Side-chain substitutions in a minibinder against a DUF4158 domain-containing protein

The target is a DUF4158 domain-containing protein from Mycobacteriales.

Target sequence: MRELDQDELIDRWTLIGKEPELVATKRGAAKIGFALMLRFYTEKGRFPRGRSEIHDDAVEYVARQIGVDRTEIAFYDLPAAQARLTEPRSARRWAFVSAASPTPRL

Starting minibinder sequence: QYITEESVEQMAAELREEFKDESPEIQEKVENYIEHMFNEFMIFQFLLEQNPSEELAEYATEFIYGSFEAFKEMIRSLIN

In silico complex, binder last:
């Protein structure tokens, strides 16, 4: 059963205004990841904590929109960190996913 | 007072200098983080251009610096 319908995809995951120009400054796997982070933040007011917070339908919709292959997301690790702003920077803790660029496979 | 592109460039230079003698694996983690840091900065700048807000500017500054310090501590722990 799909959790997103077409109206929700259009409302939440369409690049609008100057967003397409901003996304166009990115290349390769970073392009799809950047677009997803931009739309997620715009809707949620935070960055995603991991890839599981973004439905595959949204990834496919955004990939088609910006002209990249949906398989590019397999090479991009979404950060799982969220800032805490209640203390000085020295007291802050971040849950940062151990991220490395995906290694291409032949 | 608020984070700028120059601030982020200095932070990237700091990371590269601190870990320049580490393994290629560590240096790759550093470069990947630098890319994420610039991406986050670009998103904040874009949002601030659409809707200027001192609250968002302060949050973005604290977010980027906090993430930067946390990343440094994480890499230092991997080395030790």
């Amino acid at each position: 059963m799909r959790e997103l319908d077409q109206d929700e995809l259009i409302d939440r995951w369409t690049l609008i205004g100057k967003e397409p120009e901003l996304v166009a400054t990115k290349r390769g796997a970073a392009k799809i990841g950047f677009a997803l982070m931009l739309r997620f933040y715009t809707e949620k007011g935070r960055f995603p904590r991991g890839r599981s917070e973004i439905h595959d339908d949204a990834v496919e919709y955004v990939a088609r929109q910006i002209g990249v292959d949906r398989t590019e997301i397999a090479f991009y690790d979404l950060p799982a960190a969220q800032a805490r702003l209640t203390e000085p920077r020295s007291a802050r803790r971040w849950a940062f996913v151990s991220a490395a660029s995906p290694t291409p496979r032949l | 007072q608020y984070i700028t592109e120059e601030s982020v460039e200095q932070m990237a230079a700091e990371l590269r200098e601190e870990f320049k003698d580490e393994s290629p694996e560590i240096q790759e983690k550093v470069e990947n983080y630098i890319e994420h840091m610039f991406n986050e900065f670009m998103i904040f700048q874009f949002l601030l251009e659409q809707n200027p807000s001192e609250e968002l500017a302060e949050y973005a500054t604290e977010f980027i610096y906090g993430s930067f310090e946390a990343f440094k501590e994480m890499i230092r722990s991997l080395i030790n």

All structures and binding effects described here come from computational prediction, and none has been measured experimentally.

The first variant introduces T4S and N39D into the starting binder. T4 lies in a loop without steady target contact, while N39, in helix 2, hydrogen-bonds to target K26 and rests against F34. Predicted affinity is much higher, and this variant becomes the parent. D39 keeps the F34 contact, forms a salt bridge with K26 and gains a hydrogen bond to Y76. Since S4 makes no steady contact, the new charge pair is the likelier cause, although it is not tested alone.

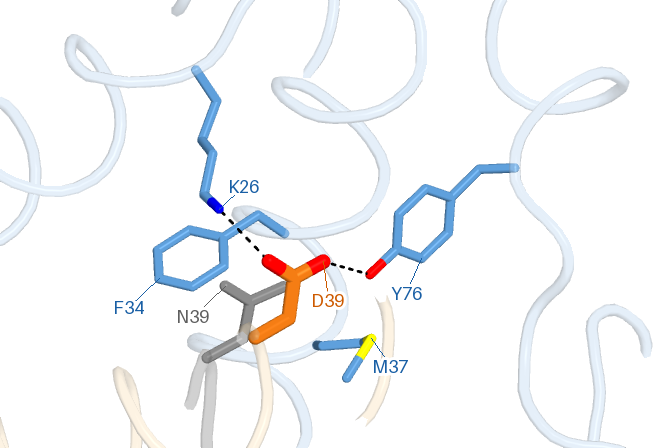
N39D near target K26, F34 and Y76, with the old side chain gray, the new one orange and target residues blue. These views use one predicted model apiece and draw its polar contacts as dashes; the text counts only contacts that most of the models share.

E35M and D39V alter a helix 2 glutamate that grazes target A30 and the aspartate paired with K26. The combination is computed to be strongly unfavorable. M35 lies against target A29 and A30, and V39 against F34 and M37, but these nonpolar contacts apparently cannot replace the salt bridge and the Y76 hydrogen bond.

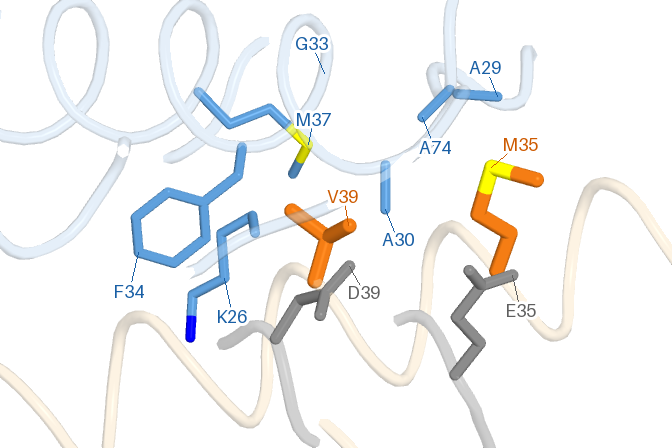
D39V and E35M with target K26, A29, A30, F34 and M37.

D39L removes the same aspartate, together with Q50W at the end of helix 2, where glutamine only brushes target K18. Predicted affinity is lower. The binder adopts a different pose, with L39 on target W94 and W50 against P48 through R51, L78 and P79. Losing the K26 pairing while adding a large ring may favor this rearrangement.

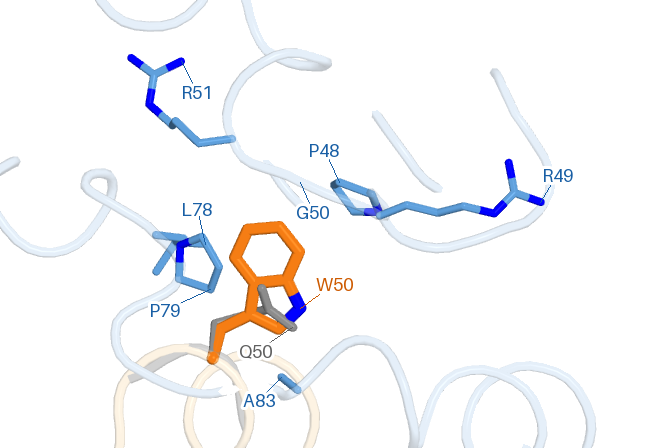
Q50W beside target P48 through R51, L78 and P79, with the parent laid onto the new pose.

The next variant combines N51T, at a loop position without steady contact, with F63V, at a helix 3 phenylalanine that leans on target F47. It is predicted to be damaging. Neither new residue holds a target contact, which suggests that valine is too short to stand in for the aromatic ring.

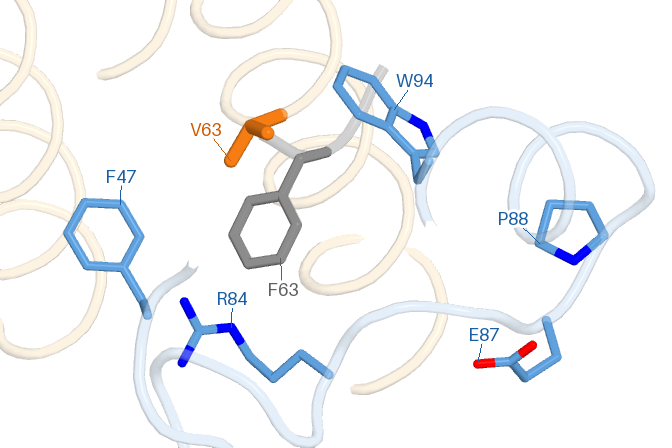
F63V with target F47, R84 and E87.

D39E lengthens the partner of target K26, while E55L and G66K change helix 3 positions with no steady target contact. Predicted affinity falls sharply, and no reliable pose emerges. Keeping a negative charge at binder position 39 is not sufficient in this combination, but without trustworthy contacts the fault cannot be assigned.

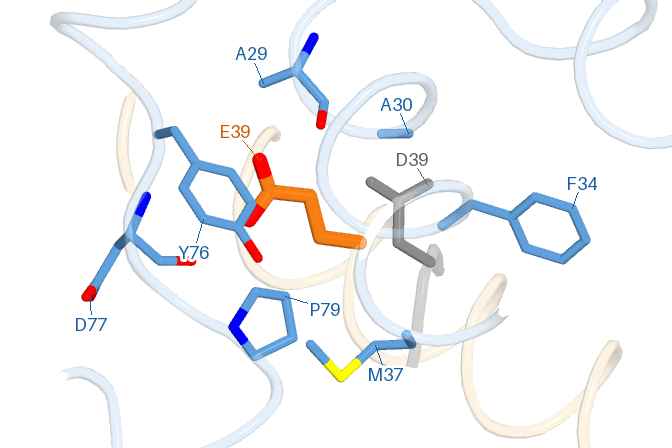
D39E with target A30, F34, M37 and Y76.

N32F, F46N and Y59N follow. In helix 2, N32 skims target D77 and F46 lies across K18, E19, L22 and L38; in helix 3, Y59 rests on target Y41. The set is computed to be highly unfavorable. The placement is again uncertain, so the removal of two contacting aromatic rings is only a plausible explanation.

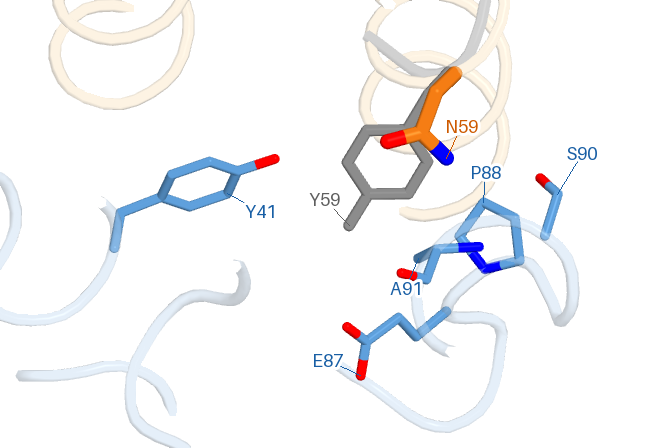
Y59N near target Y41, P88 and A91, with the variant laid onto the parent's pose.

Q50E and G66L replace the glutamine at the fringe of target K18 and the non-contacting glycine of helix 3. Here predicted affinity is lower. E50 forms a salt bridge with K18, and L66 lightly touches target L85 and T86. The pose shifts, but these added contacts do not explain the decline.

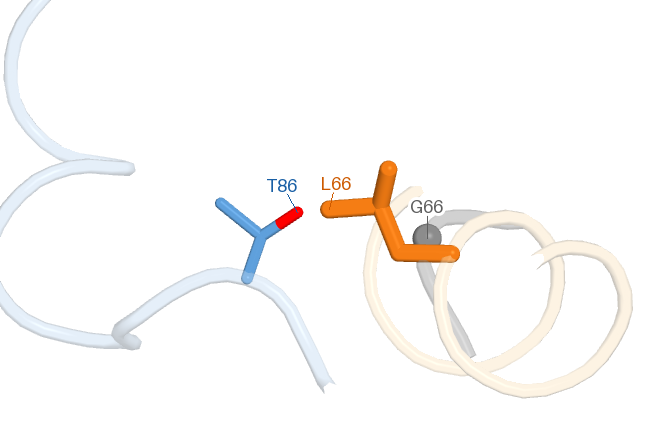
G66L beside target T86.

E35Q, M42D and L56F are introduced together. E35 grazes target A30, M42 in helix 2 contacts K26 and F34, and L56 in helix 3 only just reaches Y41 and V97. The result is predicted to be advantageous, and all three substitutions enter the parent. Q35 remains marginal, whereas D42 gives target K26 a second salt bridge while staying against F34, and F56 settles on Y41. Better charge complementarity and fuller aromatic packing may both contribute.

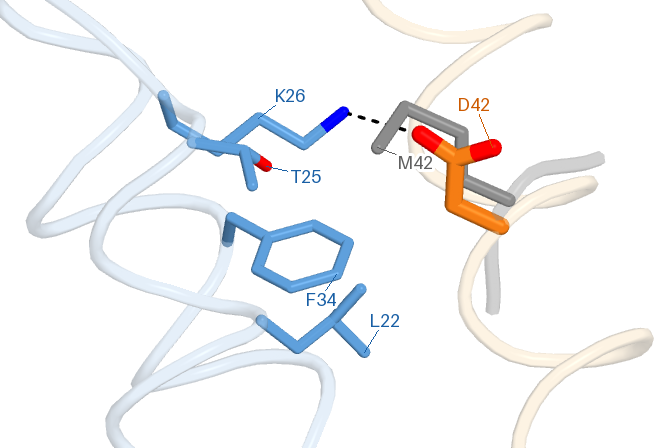
M42D with target L22, T25, K26 and F34.

In this parent, H36 of helix 2 lies against target Y76 and D77 and hydrogen-bonds to the D77 backbone, while G66 is just within reach of R84 and T86. The variant with H36M and G66Q is computed to be unfavorable. M36 touches Y76 and L78 but loses the hydrogen bond, and Q66 has no steady partner. Methionine may fit this target loop less well, though the glutamine could also be responsible.

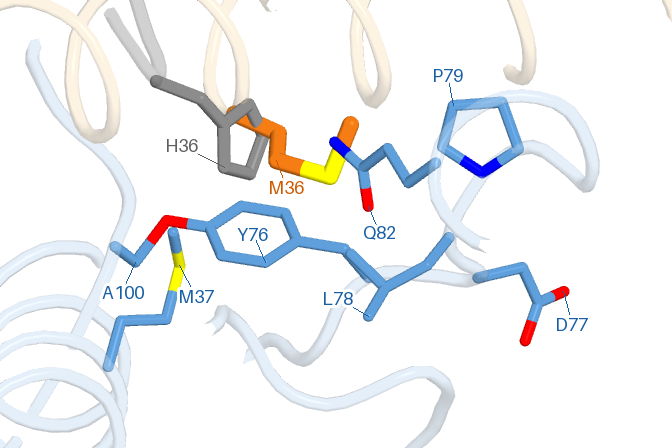
H36M with target Y76, D77, L78 and P79.

H36Q changes that histidine again, alongside E40R and F63K. E40 in helix 2 contacts target F47 and hydrogen-bonds to Q82, and F63 also rests on F47. Predicted affinity is far lower. Q36 preserves the contacts of histidine, but R40 keeps only F47 and K63 loses the target. Placing two positive charges near F47, one at the expense of a ring, is the probable cost.

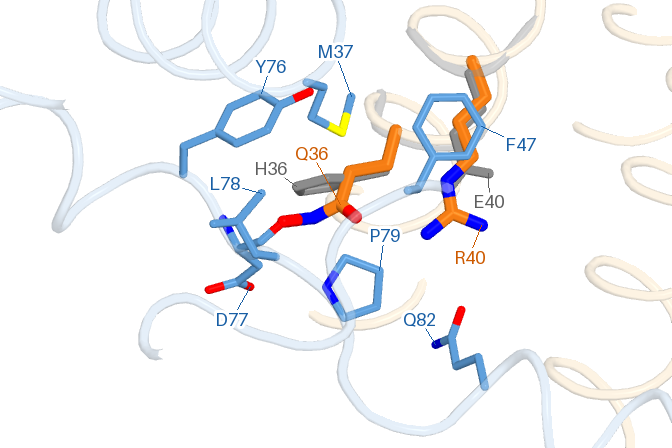
H36Q and E40R with target F47, Y76, D77 and Q82.

E40L and F63L put leucine at both of those positions facing target F47, and G66K replaces the glycine near R84 and T86. This is predicted to be severely damaging. Both leucines touch F47, L63 and K66 reach target L85, and binder F56 gains W94. However, the Q82 hydrogen bond disappears, and binder H36 leaves Y76 and D77 for M37. The new packing seems to come at the price of the hold on that loop.

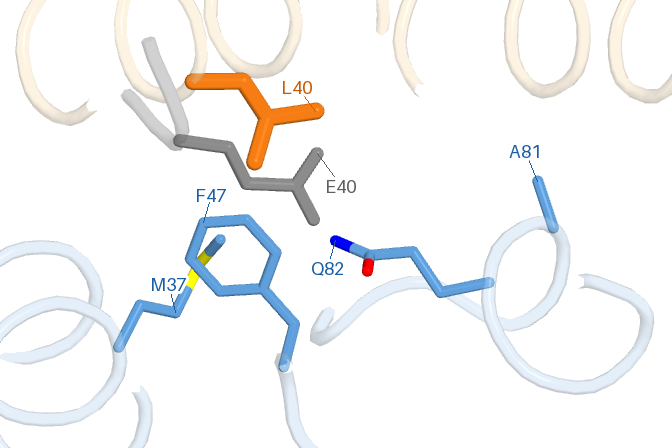
E40L with target M37, F47 and Q82.

H36V and E40M replace the histidine bonded to the target D77 backbone and the glutamate that contacts F47 and Q82. The pair is computed to be favorable and is carried forward. Both original hydrogen bonds are lost, but V36 lies against target Y76 and P79, M40 spans F47 and P79, and binder N32 now hydrogen-bonds to D77. Joint burial of the proline may explain why this pair fares better than the earlier nonpolar replacements at these positions.

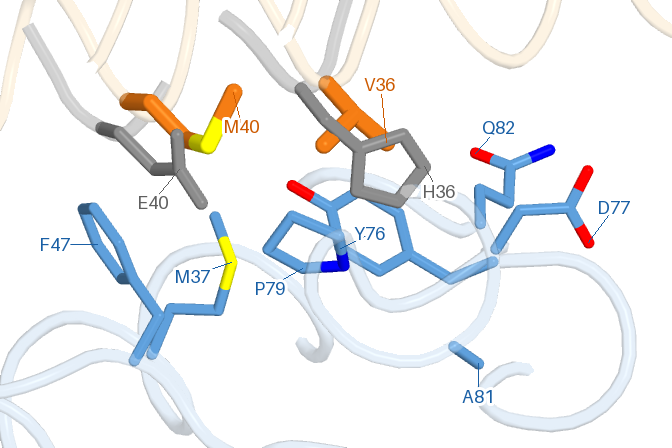
H36V and E40M with target F47, Y76, D77 and P79.

D39F and F46R exchange the aspartate bonded to target K26 and Y76, and the ring covering K18, E19, L22 and L38. Predicted affinity drops steeply. F39 lies against target A30, G33, F34 and M37, while R46 pairs with E19 and retains L22, and binder N32 loses its bond to D77. The new salt bridge apparently cannot offset the lost K26 pairing and the reduced packing at position 46.

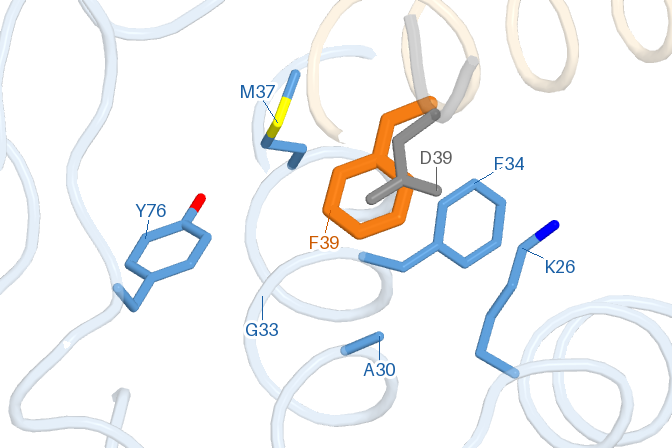
D39F with target K26, A30, G33, F34 and M37.

S53G alters a loop serine with no steady contact, while F56Y and Y59I alter helix 3 rings that now rest on target Y41 and A91, respectively. The variant is computed to be unfavorable. Y56 contacts target Y41, G45 and W94 and hydrogen-bonds to Y41 through its backbone, and I59 moves to R46 and P88. Meanwhile, binder F44 loses Y41, Q35 loses A30 and N32 loses its D77 bond, so gains along helix 3 may come at the expense of helix 2.

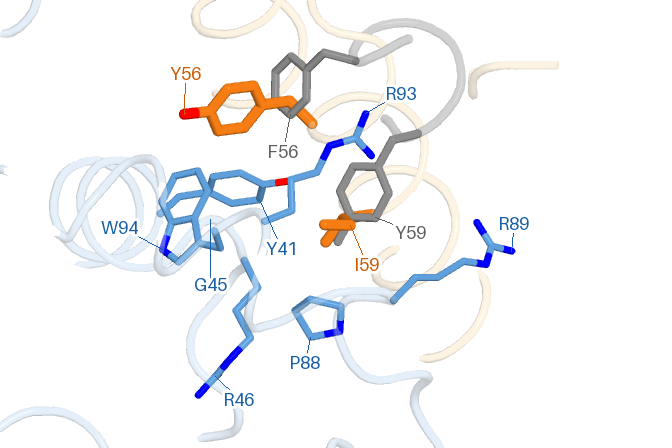
F56Y and Y59I with target Y41, G45, R46, P88 and W94.

Q35M, M40N and N51D change the glutamine on target A30, the methionine spanning F47 and P79, and a non-contacting loop residue. Together they are predicted to be very damaging. M35 adds target Y76 and D51 makes no steady contact, while N40 keeps F47 but loses P79. A short polar side chain probably covers this nonpolar surface poorly.

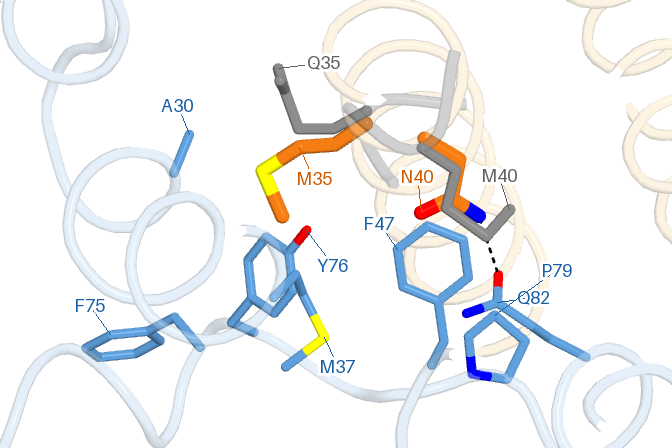
Q35M and M40N with target A30, F47, Y76 and P79.

N32F removes the asparagine bonded to target D77, F46L replaces the ring on K18, E19, L22 and L38, and E62K reverses a helix 3 charge without steady target contact. Predicted affinity is much lower. F32 scarcely touches D77, K62 finds no partner, and L46 retains only E19 and L22. Leucine may be too small for this patch, although the other substitutions could share the cost.

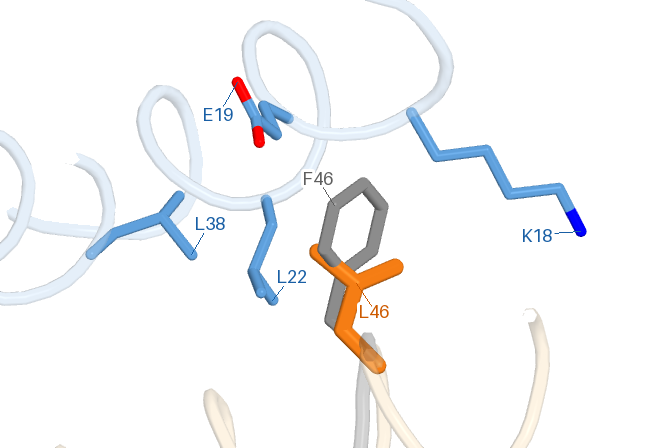
F46L with target K18, E19, L22 and L38.

D39Y and E55Y place tyrosines at the aspartate bonded to target K26 and Y76 and at a glutamate that now lies against W94. The change is computed to be strongly unfavorable. Y39 sits on target A30, G33, F34 and M37, much as phenylalanine does, and Y55 only grazes R93. Binder F56 also loses Y41, and N32 its D77 bond. Once more, packing at position 39 seems a poor exchange for the salt bridge.

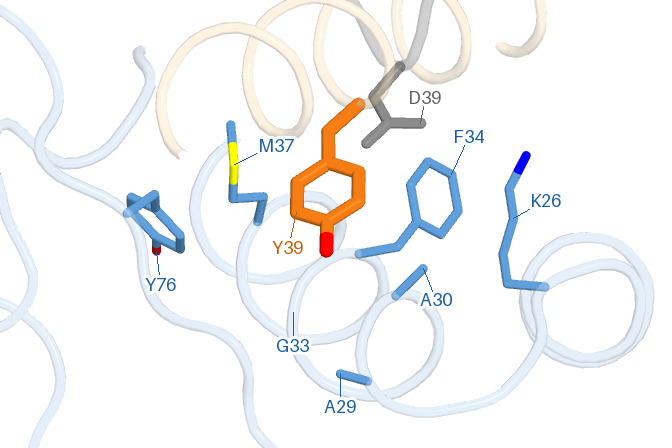
D39Y with target K26, A30, G33, F34 and M37.

F46W enlarges the ring on target K18, E19, L22 and L38, and E73Q neutralizes a helix 3 residue at the edge of R84. The pair is predicted to be tolerated, with essentially no change, and the parent is retained. W46 contacts K18 and L22, Q73 has no steady contact, and binder M40 gains target M37. A large aromatic residue may suffice at position 46, and the N32 bond to D77, lost here too, appears dispensable.

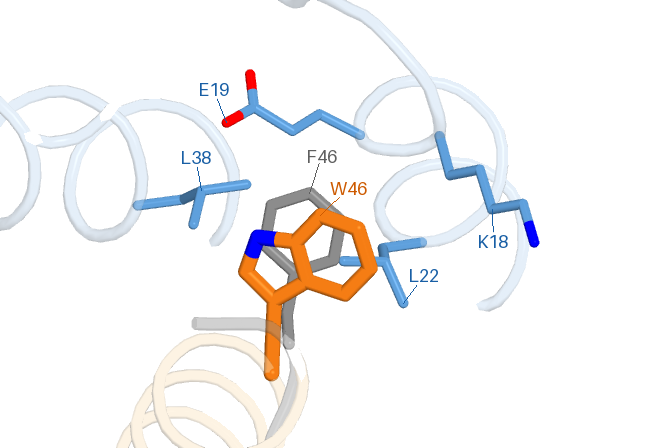
F46W with target K18, E19, L22 and L38.

The best design overall carries T4S, E35Q, H36V, N39D, E40M, M42D and L56F. Its interface is modelled with confidence, and its predicted affinity is far higher than that of the starting binder.

Final minibinder sequence: QYISEESVEQMAAELREEFKDESPEIQEKVENYIQVMFDMFDIFQFLLEQNPSEEFAEYATEFIYGSFEAFKEMIRSLIN

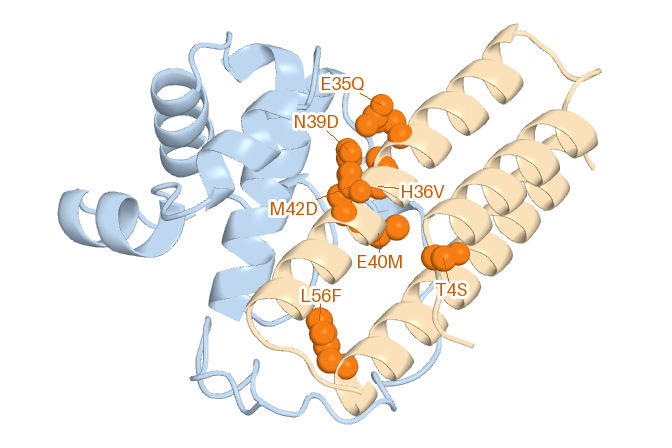
The final complex, with the target pale blue, the binder pale orange and side chains that differ from the start as orange spheres.

For this target, the predictions favor aspartates at binder positions 39 and 42, both paired with target K26 beside F34. They favor valine at 36 with methionine at 40, covering target Y76, P79 and F47, and a large aromatic residue at 46 against K18 and L22. Phenylalanines at 56 and 63 supply packing on target Y41 and F47. Binder I43, F44 and L47 complete the nonpolar core against target F34, M37, L38, Y41 and F47, but are never varied.

The predictions disfavor replacing binder D39 with nonpolar or aromatic residues, and even glutamate appears in an unfavorable combination. They also weigh against giving up the rings at 46, 59 and 63, placing arginine or asparagine at 40, and enlarging G66. Because every variant combines substitutions, these preferences are inferences, best supported where a pattern recurs, as it does at positions 39, 46 and 63.